# Designing a nanobody against an archaeal PemK/MazF family toxin

Target, an archaeal type II toxin-antitoxin system toxin of the PemK/MazF family: MADEPAFERGHVIWHDGLFKTTARPWFVLSDDGHPFHGEEYLVAGVTTTQRPDAIELSETGWVVGGLPEPSYVSPWFVTTLKHADIDQGIGMVTDDLSATVCETVRTYLS

Starting nanobody: QVQLVESGGGLVQAGGSLRLSCAASGSIANANILGWYRQAPGKQRELVAAIFRIGYTKYADSVKGRFTLSRDNAKNTVYLQMNSLKPEDTAVYYCNVFNVKAYWGQGTQVTVSS

In silico complex, binder last:
């Protein structure tokens, strides 16, 4: 809803998708430096498939929350999500894990 | 803002049981996560058990089969039933409610003597 607090870098959120066939968790990459922070977020996909260079959301990497299965951030799988399309928060990771994810995404861009 | 107050901690012998309660000052019915964490001296705070609104309950491997998480939305209360307690369960136990921000109680000490 429009009066909810904004998600922050390091949050993991759930998005069901239009037809639920694309439902998955997403890792929030952007922060209040985003020109539309609170309305839109730059995010990286989270999957249960362990692939090279994917970043594990380890048990010790969560400050709060978690996922039911071992899960990995795909730093090459980046998109924008609108706040209105996010169904719920799943948790938040440590600053160290967040920095690792963001640094890895950055290596694919420059 | 939600205030959380834990109770039910104490000293118990190994093999014993305790039931922790967490009373919330506001509604917990729509919380994305409700749960319990613990922190032993010199260790990181770790998840013990949590109910996720997406329909999932997670337990730490070390407590599976021994601890049971439950909730009473009418009383705005979350419970942790701890059976077959071990000295390694000794910690401060914190109640947690998470939506976009995390709310934590002050903690309740659980001490398990051998």
């Amino acid at each position: 809803m429009a009066d909810e607090p904004a998600f922050e870098r390091g949050h993991v959120i759930w998005h069901d998708g239009l037809f639920k066939t694309t439902a998955r968790p997403w890792f929030v990459l952007s922060d209040d430096g985003h020109p539309f922070h609170g309305e839109e977020y730059l995010v990286a996909g989270v999957t249960t498939t362990q692939r090279p260079d994917a970043i594990e959301l380890s048990e010790t990497g969560w400050v709060v929350g978690g996922l039911p299965e071992p899960s990995y951030v795909s730093p090459w799988f980046v998109t924008t999500l609108k706040h209105a399309d996010i169904d719920q928060g799943i948790g938040m990771v440590t600053d160290d894990l967040s920095a690792t994810v963001c640094e890895t995404v950055r290596t694919y861009l420059s | 803002q939600v205030q959380l107050v834990e109770s039910g901690g104490g000293l118990v012998q190994a093999g014993g049981s305790l039931r922790l309660s967490c009373a919330a000052s506001g509604s917990i019915a729509n919380a994305n996560i409700l749960g319990w964490y613990r922190q032993a001296p010199g260790k990181q705070r770790e998840l013990v058990a949590a109910i996720f609104r997406i329909g999932y309950t997670k337990y730490a491997d070390s407590v599976k089969g021994r601890f049971t998480l439950s909730r009473d939305n009418a009383k705005n209360t979350v419970y942790l039933q701890m059976n077959s307690l071990k000295p390694e369960d000794t910690a401060v136990y914190y109640c947690n409610v998470f939506n976009v921000k995390a709310y934590w109680g002050q903690g309740t000490q659980v001490t398990v003597s051998s």

Residues are numbered sequentially along each chain, not by an antibody scheme. The site on the target takes in a stretch from Val63 to Pro68, a strand from Asp87 to Met92, and nearby Pro5, Phe7, His11, Trp14 and Glu59. The nanobody meets it with its three binding loops, CDR1 to CDR3, and part of its framework.

All structures and binding changes here are a model's predictions, not observations. Every mutation is made in the nanobody, and each design is compared with the template, the best design up to that point.

1. What does I33K, in CDR1, do to the starting nanobody? It is predicted to weaken binding greatly. The nanobody's Ile33 lies against the target's Ile90, whereas with lysine the model finds no reliable way to dock. A charge probably sits poorly beside this nonpolar surface, and the template stays.

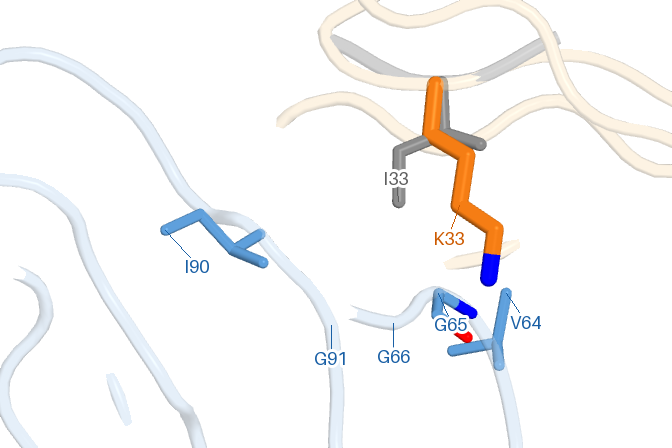
I33K overlaid on the earlier pose near target Val64, Gly65 and Ile90, with the old side chain gray, the new one orange and target residues blue. Dashes in these pictures mark polar contacts in a single prediction; the description keeps to bonds found in a majority of the models.

2. How does Y56L, in CDR2, fare? It underperforms in silico. The nanobody's Tyr56 rests on the target's Leu67 and Pro68, and the leucine design has no trustworthy placement. Aromatic rings pair well with proline, so leucine may be a poorer partner, at least in this template.

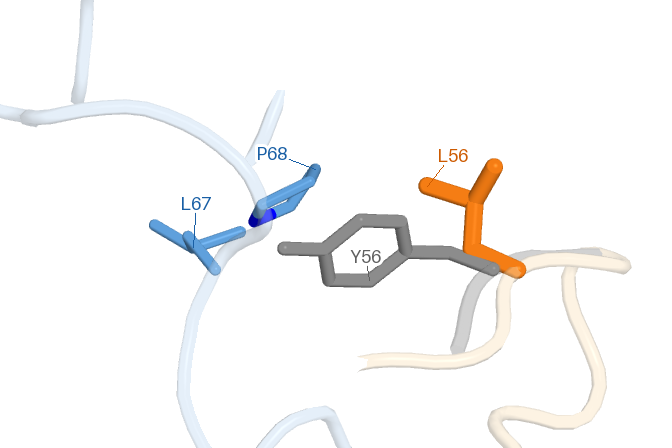
Y56L beside target Leu67 and Pro68.

3. What about F52N, also in CDR2? This design ranks far worse. The nanobody's Phe52 covers the target's Gly65 and Gly66, and with asparagine the docking becomes uncertain. Glycines leave their backbone exposed, and a flat ring plausibly covers it better than a small polar amide.

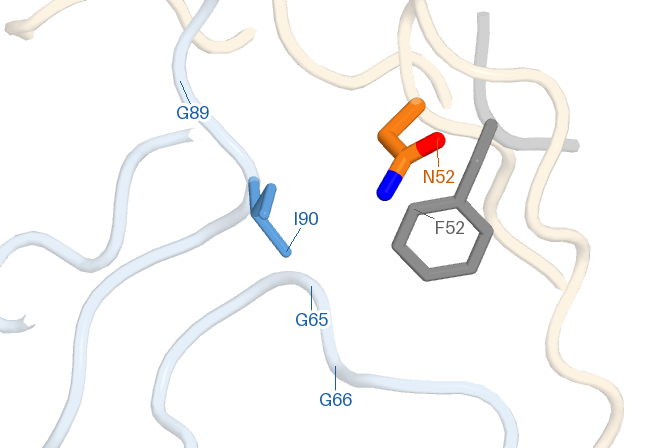
F52N near target Gly65, Gly66 and Ile90.

4. What follows from N32D, in CDR1? It outperforms the template in silico by a wide margin. Like asparagine, Asp32 touches the target's Gln88 and Gly89, but it adds a hydrogen bond to the Gly89 backbone. The nanobody's framework residue Trp104 also reaches the target's Val64. Carboxylates are good acceptors for backbone NH groups, which may explain part of the gain. This design becomes the template.

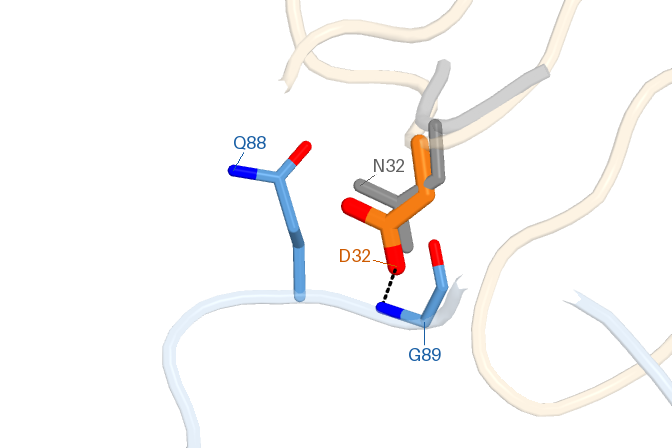
N32D beside target Gln88 and Gly89.

5. How do F52W and Y56F work together in CDR2? The pair ranks about level with the template and is not kept. Trp52 still covers the target's glycines, and now touches its Ile90 and hydrogen-bonds to that residue's backbone. Phe56 also reaches Ile90 but, lacking a hydroxyl, drops the bond that Tyr56 makes in this template to the target's Gly66 backbone. The nanobody's Asp32 and Arg53 gain backbone bonds to target Gln88, while its Ile54 leaves Ile90. Gains and losses may cancel.

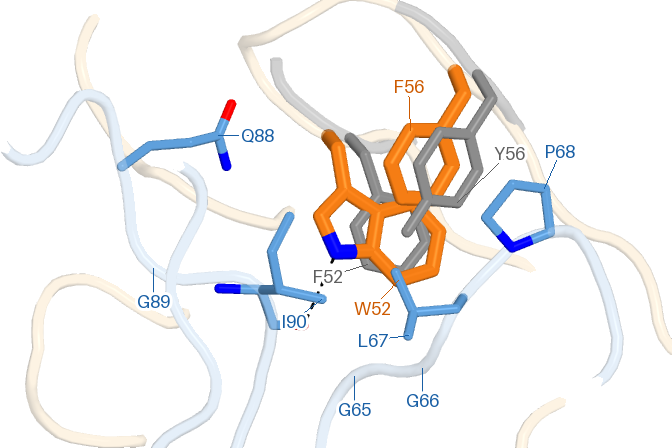
F52W and Y56F near target Gly65 to Pro68 and Ile90.

6. And F52W alone? It is far inferior by the score. Trp52 makes the same new contacts with the target's Ile90, but the nanobody's Ile54 loses target Trp14 and Ile90, and its Tyr56 loses the bond to target Gly66. The bigger ring seems to unsettle its neighbors, a cost that Y56F apparently offsets in the previous design. The template is unchanged.

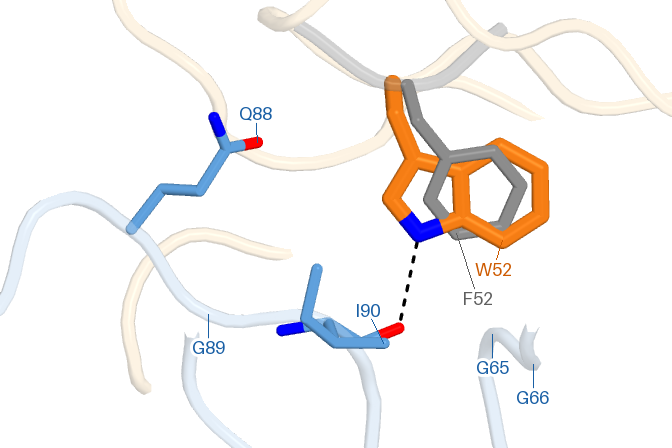
F52W near target Gly65, Gly66 and Ile90.

7. What if I33M in CDR1 accompanies F52W? The combination is predicted to strengthen binding. Where Ile33 touches the target's Ile90, Met33 lies against its Gly65, and Trp52 again contacts and hydrogen-bonds to Ile90. The nanobody's Phe98 gains Ile90 as its Ile54 lets go, and its Asp32 and Arg53 add backbone bonds to target Gln88. Since F52W alone does badly, flexible, unbranched methionine may be making room for the larger ring. Both mutations enter the template.

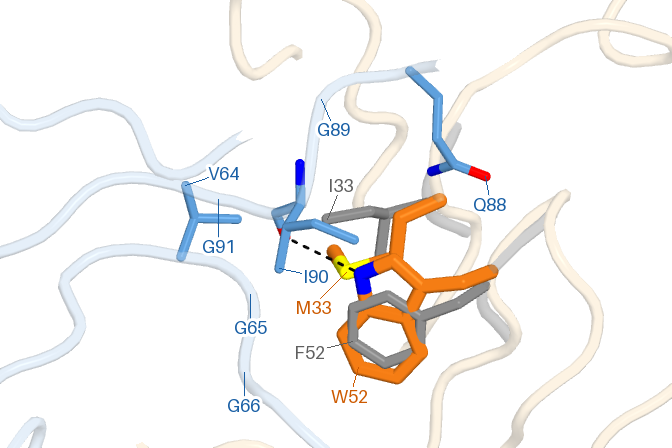
I33M and F52W near target Gly65, Gly66 and Ile90.

8. Where does the reversal W52F lead when joined by V100T in CDR3? The design ranks worse. Phe52 keeps the target's glycines but gives up the contact and bond with its Ile90, and the nanobody's Arg53 loses its backbone bond to target Gln88. Thr100 matches valine, touching the target's Pro5 and Phe7 and bonding through its backbone to His11. The contacts point toward position 52, but neither mutation is isolated.

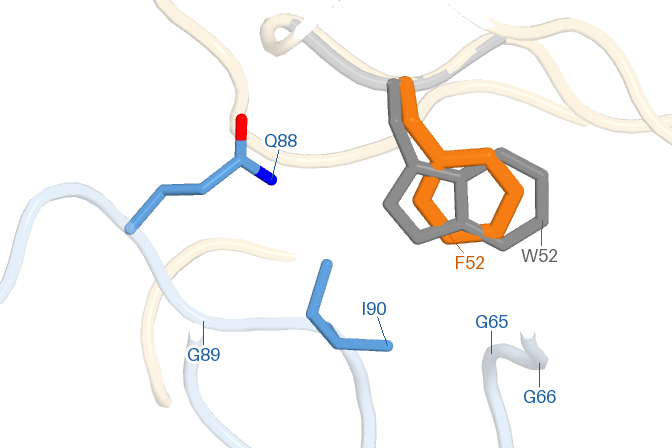
W52F near target Gly65, Gly66 and Ile90.

9. What is the effect of W52A? It is expected to hurt binding. Ala52 only grazes the target's Gln88, giving up tryptophan's hold on Gly65, Gly66 and Ile90. The nanobody's Met33 shifts from target Gly65 to Ile90, and its Lys58 moves against target Gly66 and Leu67. These adjustments apparently cannot replace the ring, so Trp52 stays.

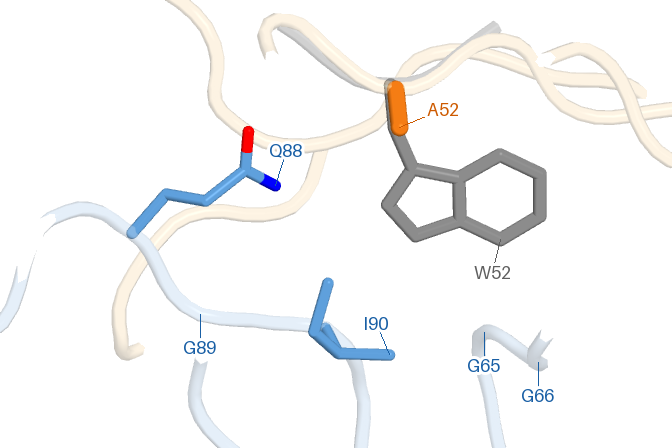
W52A near target Gly65, Gly66, Gln88 and Ile90.

10. How does Y56F combine with A102T in CDR3? The score shows little difference, and neither is kept. In this template Tyr56 bonds to the target's Gly66 backbone and touches Gly66, Leu67, Pro68 and Ile90, while Phe56 retains only Pro68. Thr102 merely brushes the target's Val64, which alanine contacts. New contacts from the nanobody's Phe98 to target His11, and from its Lys101 to target Pro5, may compensate.

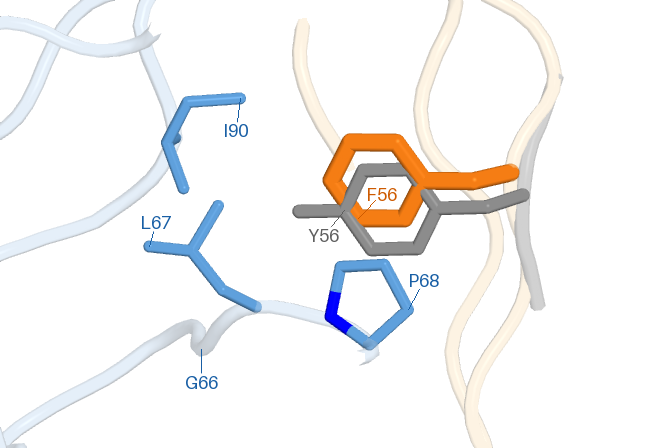
Y56F near target Gly66, Leu67, Pro68 and Ile90.

11. What happens with K58L, in CDR2? Predicted binding is essentially unchanged. The nanobody's Lys58 forms a salt bridge with the target's Glu59 and a hydrogen bond to its Leu67 backbone. Leucine replaces these with nonpolar contact along Gly66, Leu67 and Pro68. A salt bridge must compete with water, which could make this an even trade. The template keeps lysine.

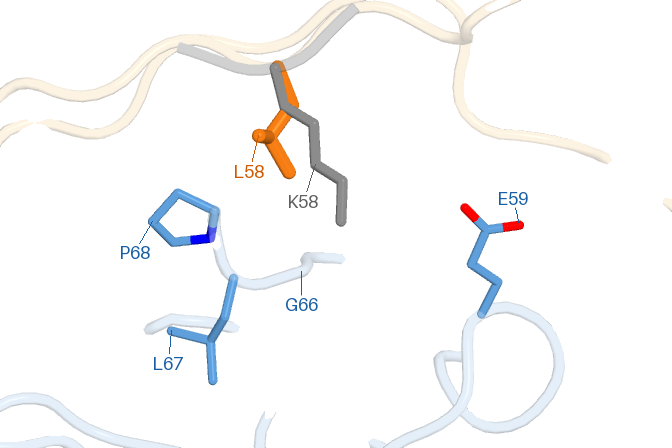
K58L near target Glu59, Gly66, Leu67 and Pro68.

12. What does R53K do in the same loop? It performs about as well as the template in silico and is not adopted. The nanobody's Arg53 hydrogen-bonds to the target's Asp87 backbone and, through its own backbone, to Gln88. Lysine loses these bonds but still leans on Gln88, suggesting that they add little overall.

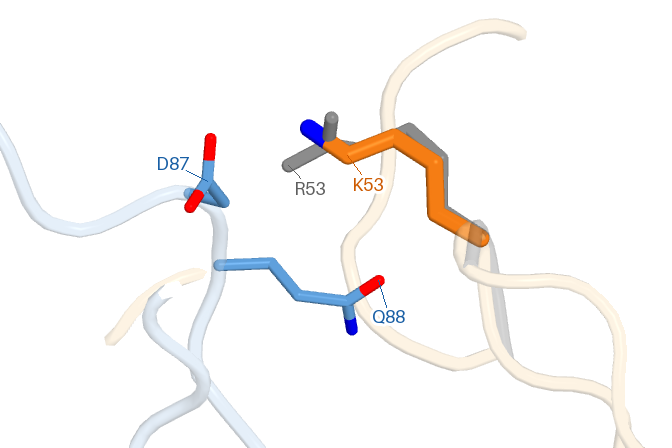
R53K beside target Asp87 and Gln88.

13. What comes of D32G in CDR1 together with Y56L? The design ranks about the same, so the template stands. Gly32 keeps a backbone bond to the target's Gln88 but loses aspartate's bond to Gly89, and Leu56 touches only the target's Pro68. The nanobody's Asn99 now bonds to the Gly89 backbone, perhaps standing in for aspartate. The contacts do not fully explain the tie, but the earlier results at both positions evidently depend on context.

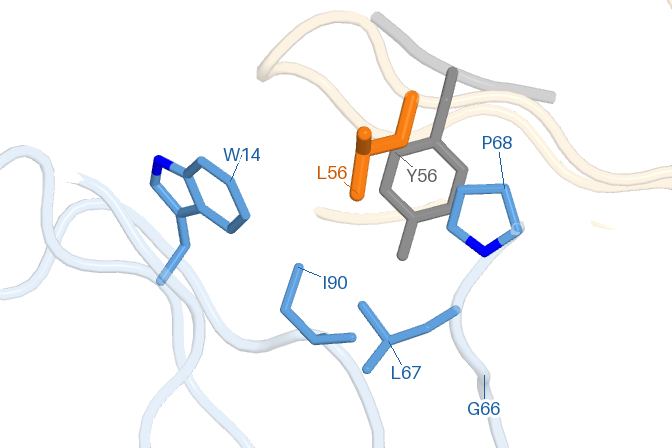
Y56L near target Gly66, Leu67, Pro68 and Ile90.

14. How does F98K, in CDR3, turn out? It underperforms severely in silico. The nanobody's Phe98 spans the target's Val64 and its strand from Gly89 to Met92, and the lysine design cannot be placed with confidence. The likely cause is the loss of a broad ring, together with a charge on a largely nonpolar patch.

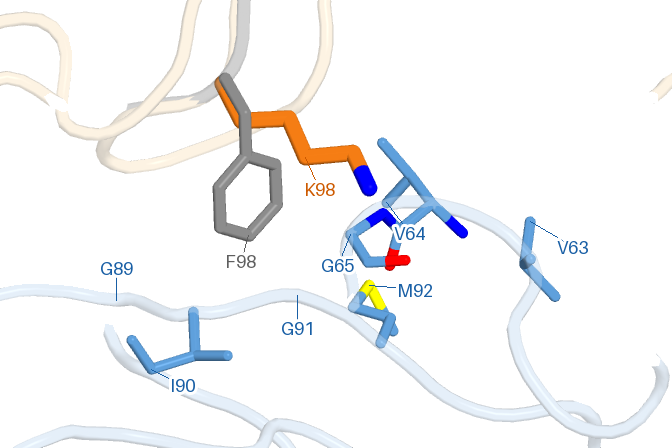
F98K overlaid on the earlier pose near target Val64 and Gly89 to Met92.

15. What about M33K, back in CDR1? It is expected to hurt binding badly. The nanobody's Met33 lies against the target's Gly65, and lysine again leaves the docking unresolved. Both side chains are long and flexible, so the charge is the likelier problem. Methionine stays.

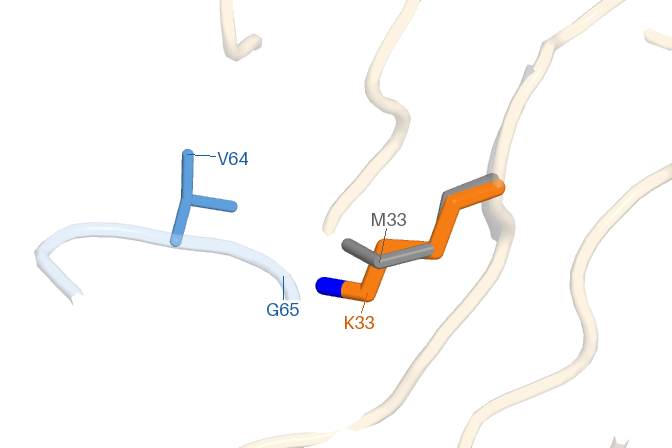
M33K near target Val64 and Gly65.

16. How do W52F and Y56F fare as a pair? They are inferior by the score. Phe52 loses the target's Ile90, while Phe56 holds its Leu67 and Pro68 but loses Gly66 and Ile90. The nanobody's Ile54 returns to Ile90, yet neither new ring can hydrogen-bond to the target's backbone. That may be the cost, though the two shares cannot be separated.

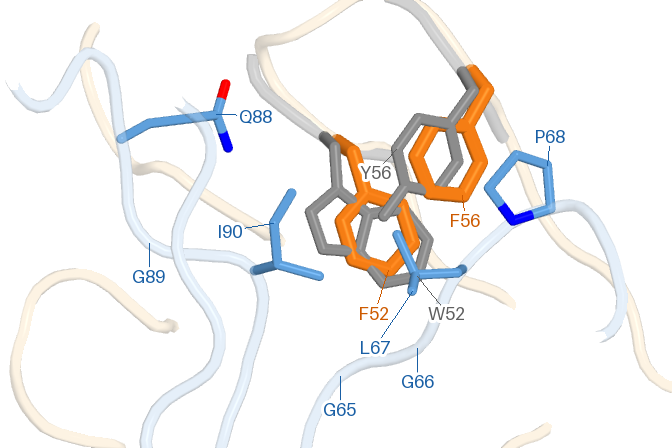
W52F and Y56F near target Gly65 to Pro68 and Ile90.

17. What if W52F comes with N96T in CDR3? This is predicted to weaken binding. The nanobody's Asn96 hardly reaches the target's Val64, and threonine makes no lasting contact. Phe52 again lacks the bond to target Ile90, and the nanobody's Met33 slides from target Gly65 to Val64. W52F is never tested alone, but three different pairings all rank worse, which suggests that tryptophan matters in this template.

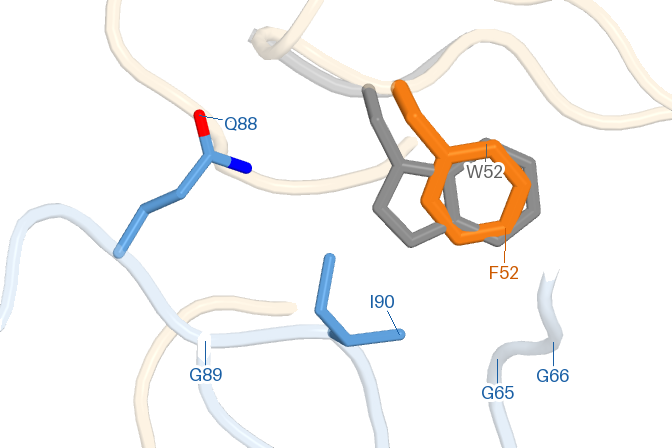
W52F near target Gly65, Gly66 and Ile90.

18. What does F98Y do in CDR3? It is neither superior nor inferior by the score, and is not kept. Tyr98 holds the target's Val64 and Gly89 to Gly91, leaves Met92 and adds a hydrogen bond to the Gly91 backbone. The nanobody's Val100 meanwhile loses its backbone bond to target His11. The ring seems to be what counts, with the hydroxyl bringing no net gain.

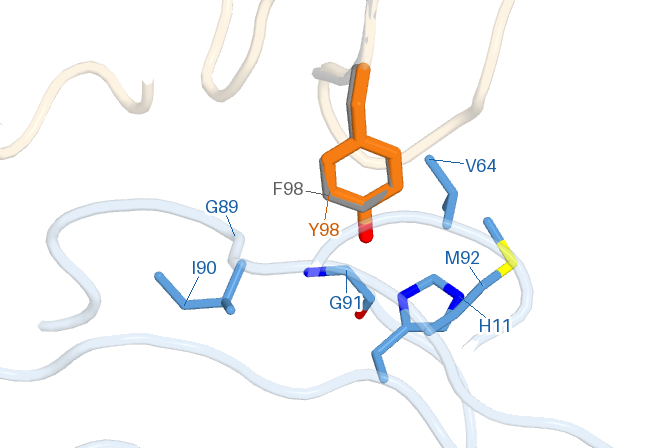
F98Y near target His11, Val64 and Gly89 to Met92.

The best design overall is design 7, which carries N32D, I33M and F52W. It ranks far better than the start, and its interface is predicted with confidence.

Final nanobody: QVQLVESGGGLVQAGGSLRLSCAASGSIANADMLGWYRQAPGKQRELVAAIWRIGYTKYADSVKGRFTLSRDNAKNTVYLQMNSLKPEDTAVYYCNVFNVKAYWGQGTQVTVSS

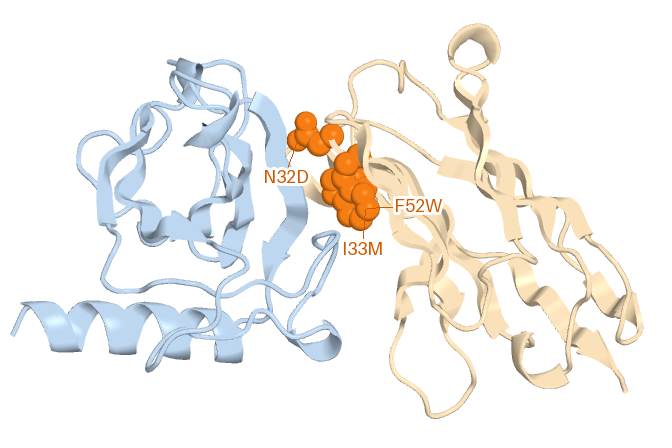
The final complex, with the target pale blue, the nanobody pale orange and the side chains that differ from the start as orange spheres.

What does this target want from a binder? The predictions favor broad rings over the nonpolar surface and exposed backbone formed by its Val64 to Gly66 and Gly89 to Met92. On the nanobody, that means phenylalanine or tyrosine at 98, and tryptophan at 52 paired with methionine at 33. Aspartate is favored over asparagine at 32, where it bonds to the target's Gly89 backbone, although glycine is tolerated alongside Leu56.

Tyrosine remains a sound choice at nanobody position 56, against the target's Pro68, with substitutes depending on their neighbors. Position 53 accepts arginine or lysine, and 58 accepts lysine or leucine. The predictions argue against lysine at 33 or 98, against a small side chain at 52, and against introducing Trp52 while both Ile33 and Tyr56 remain.